# Maturing an Antibody Against a Plasmid Stabilization System Protein

The target is a plasmid stabilization system protein from Pirellulaceae, possibly one domain of it. The binder is an antibody Fv, a heavy-chain and a light-chain variable domain. Every structure and outcome here is a model's computed view of the interface, not a laboratory result. Residues are numbered sequentially along each chain, not by an antibody scheme.

Target sequence: MSRYLLSHSANANLDEIAGDASNAVAILEALHNTFQVLANHPGVGTLREDLLPGIRVFSPPRPANNYVIFFYPISGGIEVAAVIHGSRDWISMFTDGFRPKKS

Starting design: VH: QVQLQESGPGLVKPSETLSLTCTVSGGSILRMIYYWGWIRQPPGKGLEWIGSIDFIQKTNYNPSLKSRVTISVDTSKNQFSLKMNSMTAADTAVYYCARLKDPYMEIRPNGQNLYIDYWGQGTLVTVSS VL: QSALTQPPSVSGAPGQRVAISCTGSSANIGADNDVHWYQQLPRTAPKLLIYGNSERASGVPDRFSGSQSGTSASLVITGLQPEDEADYFCQSWDDSLNAHVFGTGTKVTVL

Folding the sequences together gives this model.
Amino acid sequence: MSRYLLSHSANANLDEIAGDASNAVAILEALHNTFQVLANHPGVGTLREDLLPGIRVFSPPRPANNYVIFFYPISGGIEVAAVIHGSRDWISMFTDGFRPKKS
Amino acid sequence: QVQLQESGPGLVKPSETLSLTCTVSGGSILRMIYYWGWIRQPPGKGLEWIGSIDFIQKTNYNPSLKSRVTISVDTSKNQFSLKMNSMTAADTAVYYCARLKDPYMEIRPNGQNLYIDYWGQGTLVTVSS
Amino acid sequence: QSALTQPPSVSGAPGQRVAISCTGSSANIGADNDVHWYQQLPRTAPKLLIYGNSERASGVPDRFSGSQSGTSASLVITGLQPEDEADYFCQSWDDSLNAHVFGTGTKVTVL
């Protein structure tokens, strides 16, 4: 039943992971499985209204644990807004007016 | 620019197994939004979808062919493959490899509503009596 | 019985309008499954023309347009050109067959 939609920004983030990460297959599979879990249980993520209206965040398990997932609940699942490496200063990105591109 | 190229034998004996490989260049096979598939066309006739495989090797096969078909992926070679058992004269066709995607970048459990954005050049496979 | 039926052929003179129907059912086009269209020039692989019912692929002239209504779809070529002489196929997902299905194909002849 669950489905997830990738925004253009999220797809670009995943393309970077596919090209840069030494264990990309395992990381992408972990992200995929996490998106499916979030699509079934969108309320599990932490609501971060301070970043963007309605946006939720979630930290995936190993081996994707160095990434942060940004998403919105939608009818029948979620829309993945961004997947950003935790080493980036993503908090200040949102305070500087970052807006993930929707699909 | 992504390019797909089929390789394999053009002649297969009846009852034997067809084995084809598609080499993907200009882009990585390891992408969540893409599915990699096989489609065939008997000479002078229409198109038939055989099946597809995604980046985590989940397959979806045409139920009419499912008992004879195996599609696999080799990410280290950026390739995917078709094996089709028990070939007969009715299986003589041009075989195309293809890249498929959803118009809306939506990931659904069964990979419905996909279109083919890139086709290989096709390879004729003849099943000789 | 094909799941998607097209006329075997249509023809027109250069500059004319031709339309190609793709007739489906409640199991495919009527189940809110999109229709996609491919052009196949002689002795070549098919090429994407229209996806998502009406979106033109990159490089496809705007004289090609697609539409969907009910259980049917249509591809329209305006300003018909000699290079449009080809076979055209529609495609959709069929919920009953659990398969991507292609139309029977239409040969467009430019007179």
């Amino acid at each position: 039943m669950s489905r997830y939609l990738l925004s253009h920004s999220a797809n670009a983030n995943l393309d970077e992971i596919a090209g840069d990460a030494s264990n990309a297959v395992a990381i992408l599979e972990a992200l995929h499985n996490t998106f499916q879990v979030l699509a079934n249980h969108p309320g599990v993520g932490t609501l971060r209204e301070d970043l963007l209206p309605g946006i939720r965040v979630f930290s995936p398990p190993r081996p994707a644990n160095n990434y942060v997932i940004f998403f919105y609940p939608i009818s029948g699942g979620i829309e993945v807004a961004a997947v950003i490496h935790g080493s980036r200063d993503w908090i200040s990105m949102f305070t500087d007016g970052f807006r993930p591109k929707k699909s | 620019q992504v390019q797909l190229q089929e390789s394999g034998p053009g002649l297969v004996k009846p009852s034997e197994t067809l084995s084809l490989t598609c080499t993907v260049s200009g882009g990585s096979i390891l992408r969540m939004i893409y599915y990699w598939g096989w489609i065939r066309q008997p000479p002078g006739k229409g198109l038939e979808w055989i099946g597809s495989i995604d980046f985590i090797q989940k397959t979806n096969y045409n139920p009419s062919l499912k008992s004879r078909v195996t599609i696999s992926v080799d990410t280290s070679k950026n390739q995917f493959s078709l094996k089709m058992n028990s070939m007969t004269a009715a299986d003589t066709a041009v075989y195309y490899c293809a890249r498929l995607k959803d118009p809306y970048m939506e990931i659904r459990p069964n990979g419905q509503n996909l279109y083919i954005d890139y086709w290989g050049q096709g390879t004729l496979v003849t099943v000789s009596s | 019985q094909s799941a998607l039926t097209q006329p075997p052929s249509v023809s027109g003179a250069p500059g004319q309008r031709v339309a190609i129907s793709c007739t489906g059912s409640s199991a495919n086009i009527g189940a809110d499954n999109d229709v996609h269209w491919y052009q196949q020039l002689p002795r070549t692989a098919p090429k994407l023309l229209i996806y998502g019912n009406s979106e033109r692929a990159s490089g496809v002239p705007d004289r090609f347009s697609g539409s969907q209504s009910g259980t049917s779809a249509s591809l329209v070529i305006t300003g018909l050109q000699p290079e449009d002489e080809a076979d055209y196929f529609c495609q959709s997902w069929d919920d009953s067959l659990n398969a991507h299905v292609f139309g029977t194909g239409t040969k467009v002849t430019v007179l």

In the starting design, the modelled contacts all come from the heavy chain. In CDR-H1, Leu30, Met32 and Ile33 lie against the target's helices, where Met32 meets Leu14, Leu28, Leu31, His32 and Phe35, while Arg31 forms a salt bridge with the target's Asp15. In CDR-H2, Phe55 covers the target's Leu28 and His32, and Ile56 sits by Glu29 and His32. CDR-H3 runs along a target strand: Met105 and Ile107 pair backbone to backbone with the target's Leu6 and Tyr4, and Glu106 forms a salt bridge with the target's Arg3.

Each design below mutates the running best, which at first is this starting design.

## Design 1: heavy-chain phenylalanine 55 to threonine, tyrosine 104 to phenylalanine

Introducing this pair into the binder is predicted to decrease its affinity for the target sharply, so the starting design remains the running best. Before the change, Phe55 rests on the target's Leu28 and His32, while Tyr104 only grazes Leu5 and Ser103. Afterwards the model finds no dependable placement for either new side chain. Small, polar threonine probably cannot replace the broad greasy surface of phenylalanine, though the two mutations are not separated.

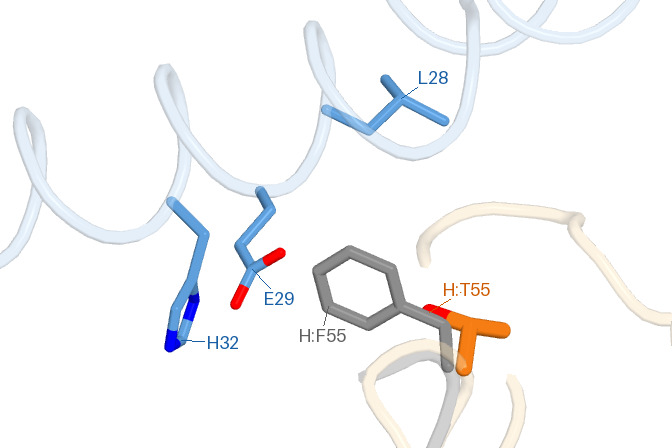
Phenylalanine 55 to threonine, old side chain gray and new one orange, laid onto the earlier pose beside the target's Leu28, Glu29 and His32 in blue. In every panel, a dashed line is a polar contact in that particular model; the text counts only contacts that most of the models share.

## Design 2: heavy-chain lysine 101 to threonine

Lysine 101 to threonine is likely beneficial for binding the target, relative to the running best, and it is carried forward. The residue belongs to CDR-H3, but neither the long, positively charged lysine nor the short, neutral threonine holds a lasting contact with the target. The contacts therefore do not explain the predicted gain.

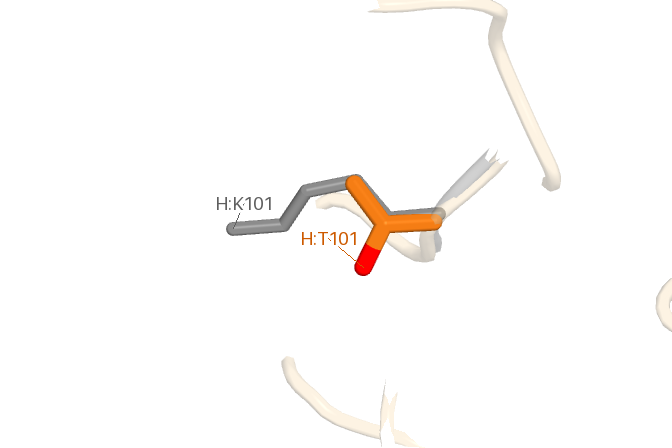
Lysine 101 to threonine, with no target residue close enough to be drawn.

## Design 3: heavy-chain arginine 31 to leucine, methionine 32 to arginine

With this pair, the binder is expected to bind far less tightly, and the running best stands. In CDR-H1, Arg31 has been making a salt bridge with the target's Asp15, and Met32 has been nestling against Leu14, Leu28 and Phe35. The variant yields no trustworthy arrangement of either residue. A likely reason is that the pair removes a positive charge facing Asp15 and puts one among greasy side chains; which change costs more is unknown.

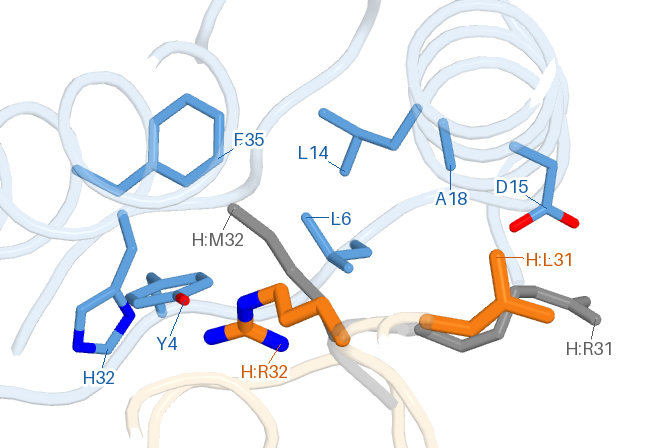
Methionine 32 to arginine and arginine 31 to leucine, laid onto the earlier pose near the target's Tyr4, Leu6, Leu14, Asp15, Ala18, His32 and Phe35.

## Design 4: heavy-chain methionine 105 to phenylalanine

Variant methionine 105 to phenylalanine, modelled against the target: a large predicted loss in affinity. The running best is unchanged. Met105, in CDR-H3, pairs through its backbone with the target's Leu6 while its side chain touches His8, Asn11 and Ser103. With phenylalanine, the model no longer commits to a pose. The stiff, bulky ring may fit poorly where flexible methionine sat.

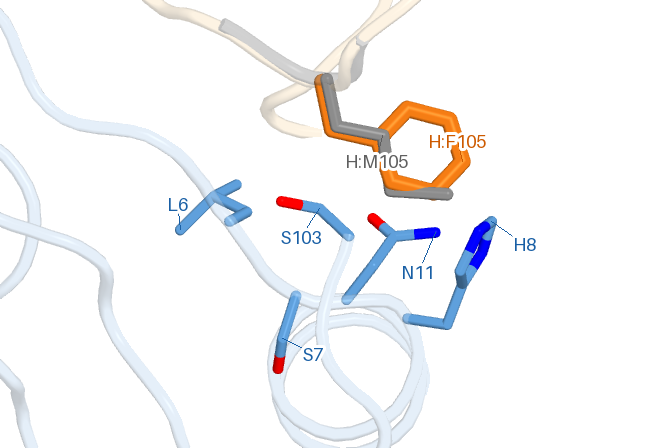
Methionine 105 to phenylalanine beside the target's Leu6, Ser7, His8, Asn11 and Ser103.

## Design 5: heavy-chain tyrosine 115 to valine

Tyrosine 115 to valine is predicted to strengthen binding to the target, and it joins the running best. This position lies late in CDR-H3, away from the modelled interface. Neither the aromatic tyrosine nor the smaller valine keeps a steady contact with the target, so the contacts leave this gain unexplained too.

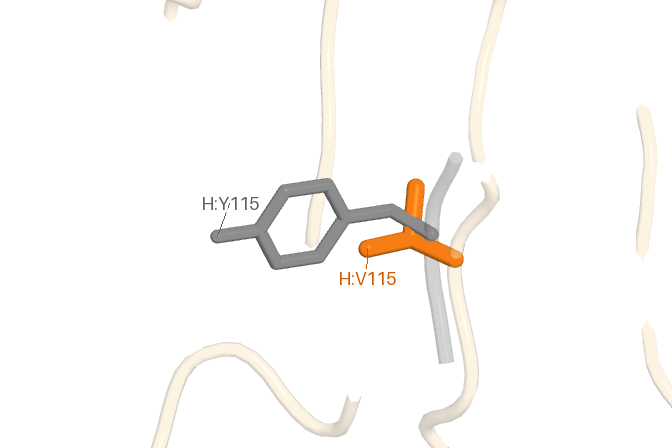
Tyrosine 115 to valine, with no target residue close enough to be drawn.

## Design 6: heavy-chain phenylalanine 55 to glutamate, proline 109 to alanine

This pair vs. the running best, in predicted binding: a large advantage to the running best, which is kept. Phe55 again starts on the target's Leu28 and His32, and Pro109 in CDR-H3 leans on the target's Met1. Neither replacement receives a reliable position. Charged glutamate is probably a poor partner for greasy Leu28, but the loss of proline may also contribute.

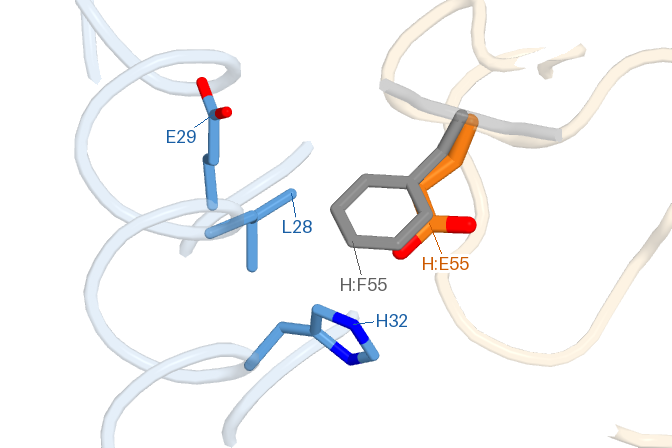
Phenylalanine 55 to glutamate, laid onto the earlier pose near the target's Leu28, Glu29 and His32.

## Design 7: heavy-chain methionine 105 to glycine

Introducing methionine 105 to glycine into the binder is predicted to decrease its affinity for the target greatly; the running best does not change. Methionine's contacts with the target's Leu6, His8 and Asn11 give way to faint touches on Tyr4, Leu5 and Leu6, and the backbone hydrogen bond with Leu6 disappears. Heavy-chain Met32 also loses its contact with the target's Tyr4. Glycine has no side chain to fill the space, which probably explains much of the loss.

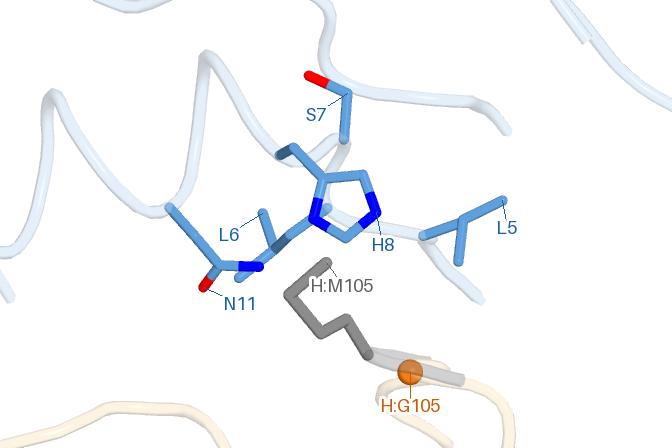
Methionine 105 to glycine beside the target's Leu5, Leu6, Ser7, His8 and Asn11.

## Design 8: heavy-chain isoleucine 56 to histidine

Isoleucine 56 to histidine is likely strongly detrimental to binding the target, relative to the running best, and is not kept. Ile56, in CDR-H2, lies against the target's Glu29. Once histidine takes its place, that contact can no longer be modelled with any assurance. The more polar ring may suit this spot less well than isoleucine's compact, greasy side chain.

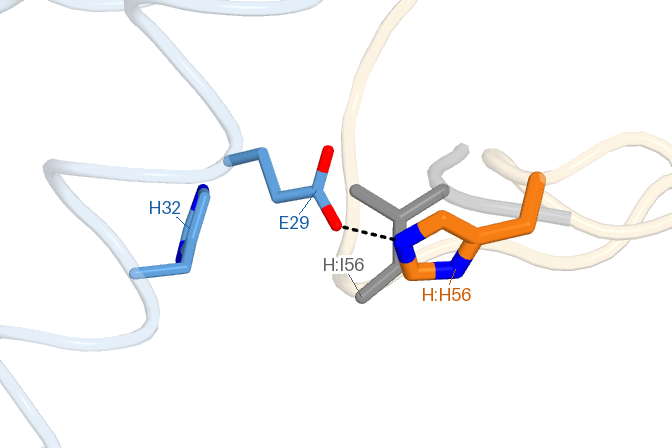
Isoleucine 56 to histidine near the target's Glu29 and His32.

## Design 9: heavy-chain methionine 105 to leucine, isoleucine 107 to tyrosine

With this pair, the binder is expected to bind more tightly, and both mutations are carried forward. Leu105 preserves everything Met105 did: the backbone pairing with the target's Leu6 and the contacts with Leu6, His8 and Asn11. Tyr107 keeps its backbone pairing with the target's Tyr4 and adds a contact with His32. Nearby, heavy-chain Tyr34 gains a hydrogen bond to the target's Asn11, while heavy-chain Arg108 moves away from the like-charged Arg3. Tyrosine's larger ring may help by reaching His32, but the mutations are not tested apart.

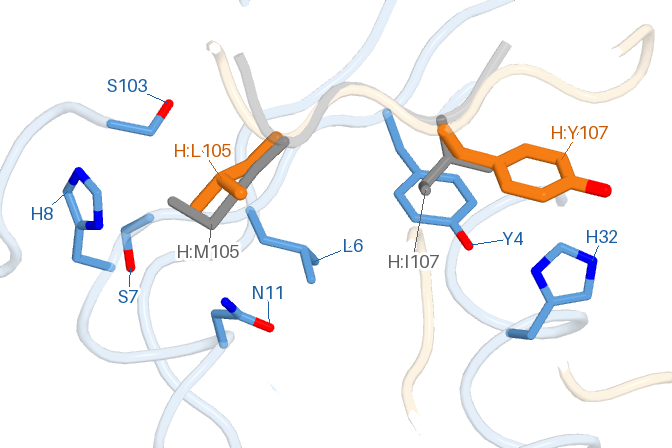
Methionine 105 to leucine and isoleucine 107 to tyrosine near the target's Tyr4, Leu6, Ser7, His8, Asn11, His32 and Ser103.

## Design 10: heavy-chain leucine 105 to glycine, light-chain alanine 31 to glutamate

Variant with this pair, modelled against the target: a large predicted loss in affinity. The running best holds. Gly105 keeps the backbone hydrogen bond with the target's Leu6 but gives up the side-chain contacts with Leu6, His8 and Asn11. Light-chain residue 31 has no steady target contact before or after. The missing leucine side chain is the likelier cause, since the backbone bond survives, though the light-chain mutation cannot be excluded.

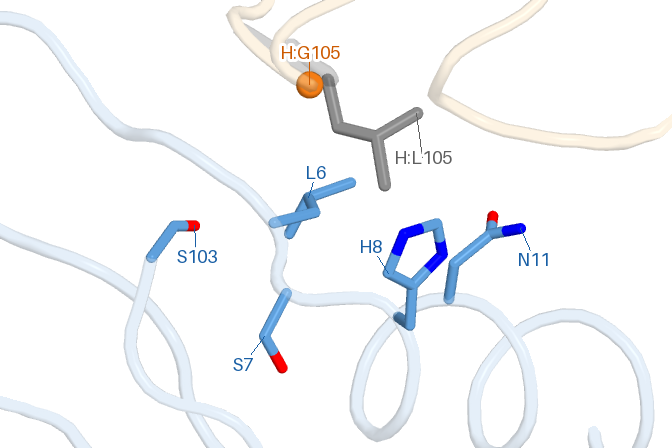
Leucine 105 to glycine beside the target's Leu6, Ser7, His8, Asn11 and Ser103.

## Design 11: heavy-chain tyrosine 34 to aspartate, tyrosine 104 to isoleucine

This pair is predicted to strengthen binding to the target, and it becomes part of the running best. On paper, contacts are lost: Tyr34 gives up its hydrogen bond to the target's Asn11, and Asp34 finds no steady partner. Residue 104 loses a backbone hydrogen bond to the target's Ser103, and Ile104 merely brushes Arg3, Leu5 and Leu6. The contacts do not account for the gain, nor show which mutation brings it.

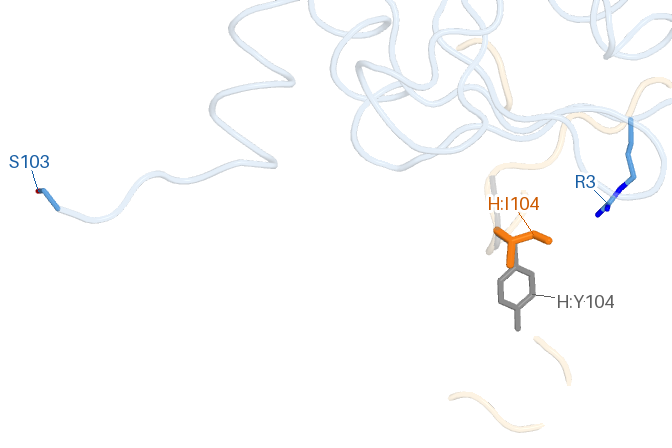
Tyrosine 104 to isoleucine near the target's Arg3 and Ser103.

## Design 12: heavy-chain tyrosine 107 to histidine

Tyrosine 107 to histidine vs. the running best, in predicted binding: a large advantage to the running best, which stays in place. His107 retains the backbone pairing with the target's Tyr4 and still touches Tyr4 and His32. The recorded change is next door, where heavy-chain Glu106 no longer rests against the target's Arg3. That seems a small shift for so large a loss, so the contacts explain it only in part.

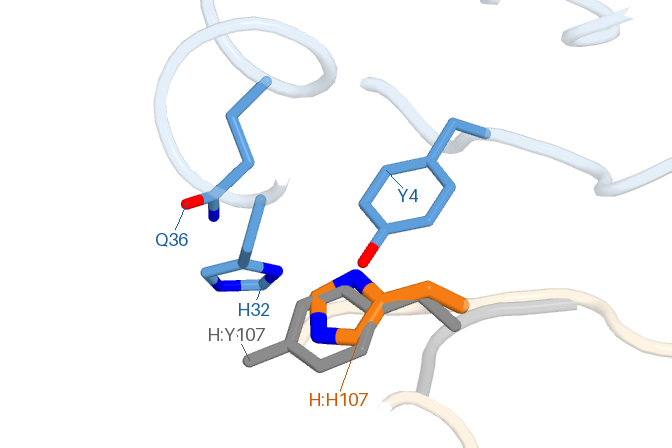
Tyrosine 107 to histidine beside the target's Tyr4, His32 and Gln36.

## Design 13: heavy-chain isoleucine 33 to arginine, phenylalanine 55 to valine

Introducing this pair into the binder is predicted to decrease its affinity for the target substantially, and the running best is retained. Arg33 still lies against the target's Leu6, as Ile33 did. Val55, however, only skims Val25 and Leu28, where Phe55 sat firmly on Leu28 and Glu29. Heavy-chain Leu30 and Met32 also lose contacts, with the target's Val25 and Tyr4. Valine is greasy but probably too small to cover what phenylalanine covers; arginine's share remains open.

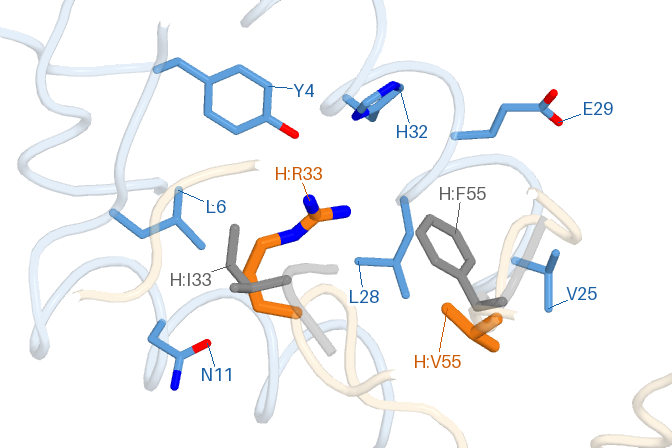
Phenylalanine 55 to valine and isoleucine 33 to arginine near the target's Tyr4, Leu6, Asn11, Val25, Leu28, Glu29 and His32.

## Design 14: heavy-chain arginine 31 to serine, isoleucine 104 to phenylalanine

This pair is likely detrimental to binding the target, relative to the running best, and is dropped. Arg31's salt bridge with the target's Asp15 shrinks to a glancing touch from Ser31. Phe104 loses even the light contacts Ile104 had, and heavy-chain Leu30 comes away from the target's Ala18. Losing the positive charge opposite Asp15 is a plausible cause, but the pair leaves this unproven.

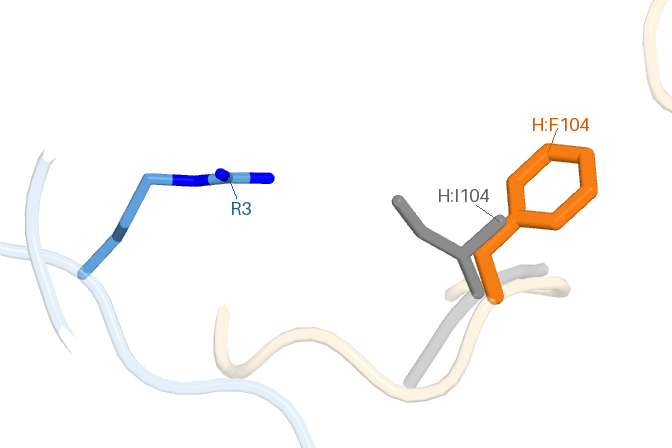
Isoleucine 104 to phenylalanine near the target's Arg3.

## Design 15: heavy-chain isoleucine 56 to valine, tyrosine 107 to isoleucine

With this pair, the binder is expected to bind much less tightly, so the running best stays. Val56 keeps its place against the target's Glu29. Ile107 keeps the backbone pairing with the target's Tyr4 but exchanges the contact with His32 for one with Leu6. Losing tyrosine's aromatic ring may matter most, although the small trim at 56 could also contribute.

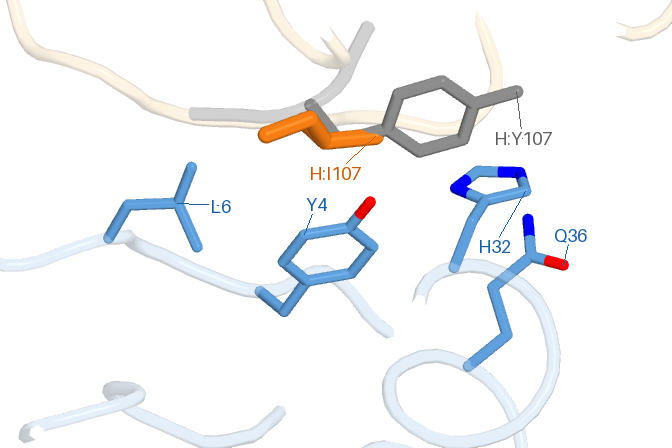
Tyrosine 107 to isoleucine beside the target's Tyr4, Leu6, His32 and Gln36.

## Design 16: heavy-chain leucine 30 to histidine

Variant leucine 30 to histidine, modelled against the target: a predicted loss in affinity. The running best is kept. Leu30, in CDR-H1, covers the target's Ala18, Val25 and Leu28, whereas His30 holds only Val25. The more polar histidine is probably less at home on this greasy patch.

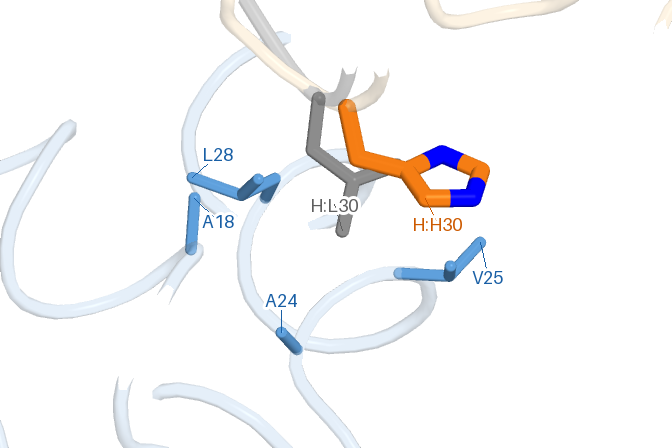
Leucine 30 to histidine near the target's Ala18, Ala24, Val25 and Leu28.

## The overall best

The best design is the one reached at Design 11. It carries threonine 101, valine 115, leucine 105, tyrosine 107, aspartate 34 and isoleucine 104, all in the heavy chain, and is predicted to bind far better than the starting design.

Final design: VH: QVQLQESGPGLVKPSETLSLTCTVSGGSILRMIDYWGWIRQPPGKGLEWIGSIDFIQKTNYNPSLKSRVTISVDTSKNQFSLKMNSMTAADTAVYYCARLTDPILEYRPNGQNLVIDYWGQGTLVTVSS VL: QSALTQPPSVSGAPGQRVAISCTGSSANIGADNDVHWYQQLPRTAPKLLIYGNSERASGVPDRFSGSQSGTSASLVITGLQPEDEADYFCQSWDDSLNAHVFGTGTKVTVL

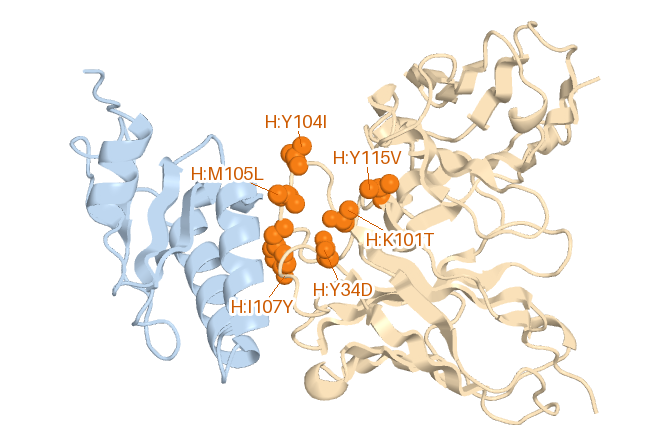
The whole final complex, target pale blue and binder pale orange, with side chains that differ from the start as orange spheres.

## What this target wants from a binder

The predictions favor a greasy heavy-chain surface against the target's helices, framed by charges that match. At 30, leucine is preferred to histidine. At 55, the large aromatic phenylalanine is favored: threonine, glutamate and valine all fare much worse, though always alongside another mutation. At 56, isoleucine is favored and histidine is to be avoided; valine remains unresolved. Methionine 32 and arginine 31 look worth keeping, the latter for the target's Asp15, but only paired mutations test them.

Along the target's strand, position 105 favors a flexible or branched greasy side chain, methionine or leucine, over glycine or phenylalanine. Position 107 favors tyrosine: histidine does much worse even with its contacts intact, and isoleucine loses in a pair. Glutamate 106, never mutated, faces the target's Arg3 with the opposite charge.

Finally, the gains at 101 and 115 come without steady target contacts. Positions away from the interface deserve testing too, even when the contacts cannot say why they help.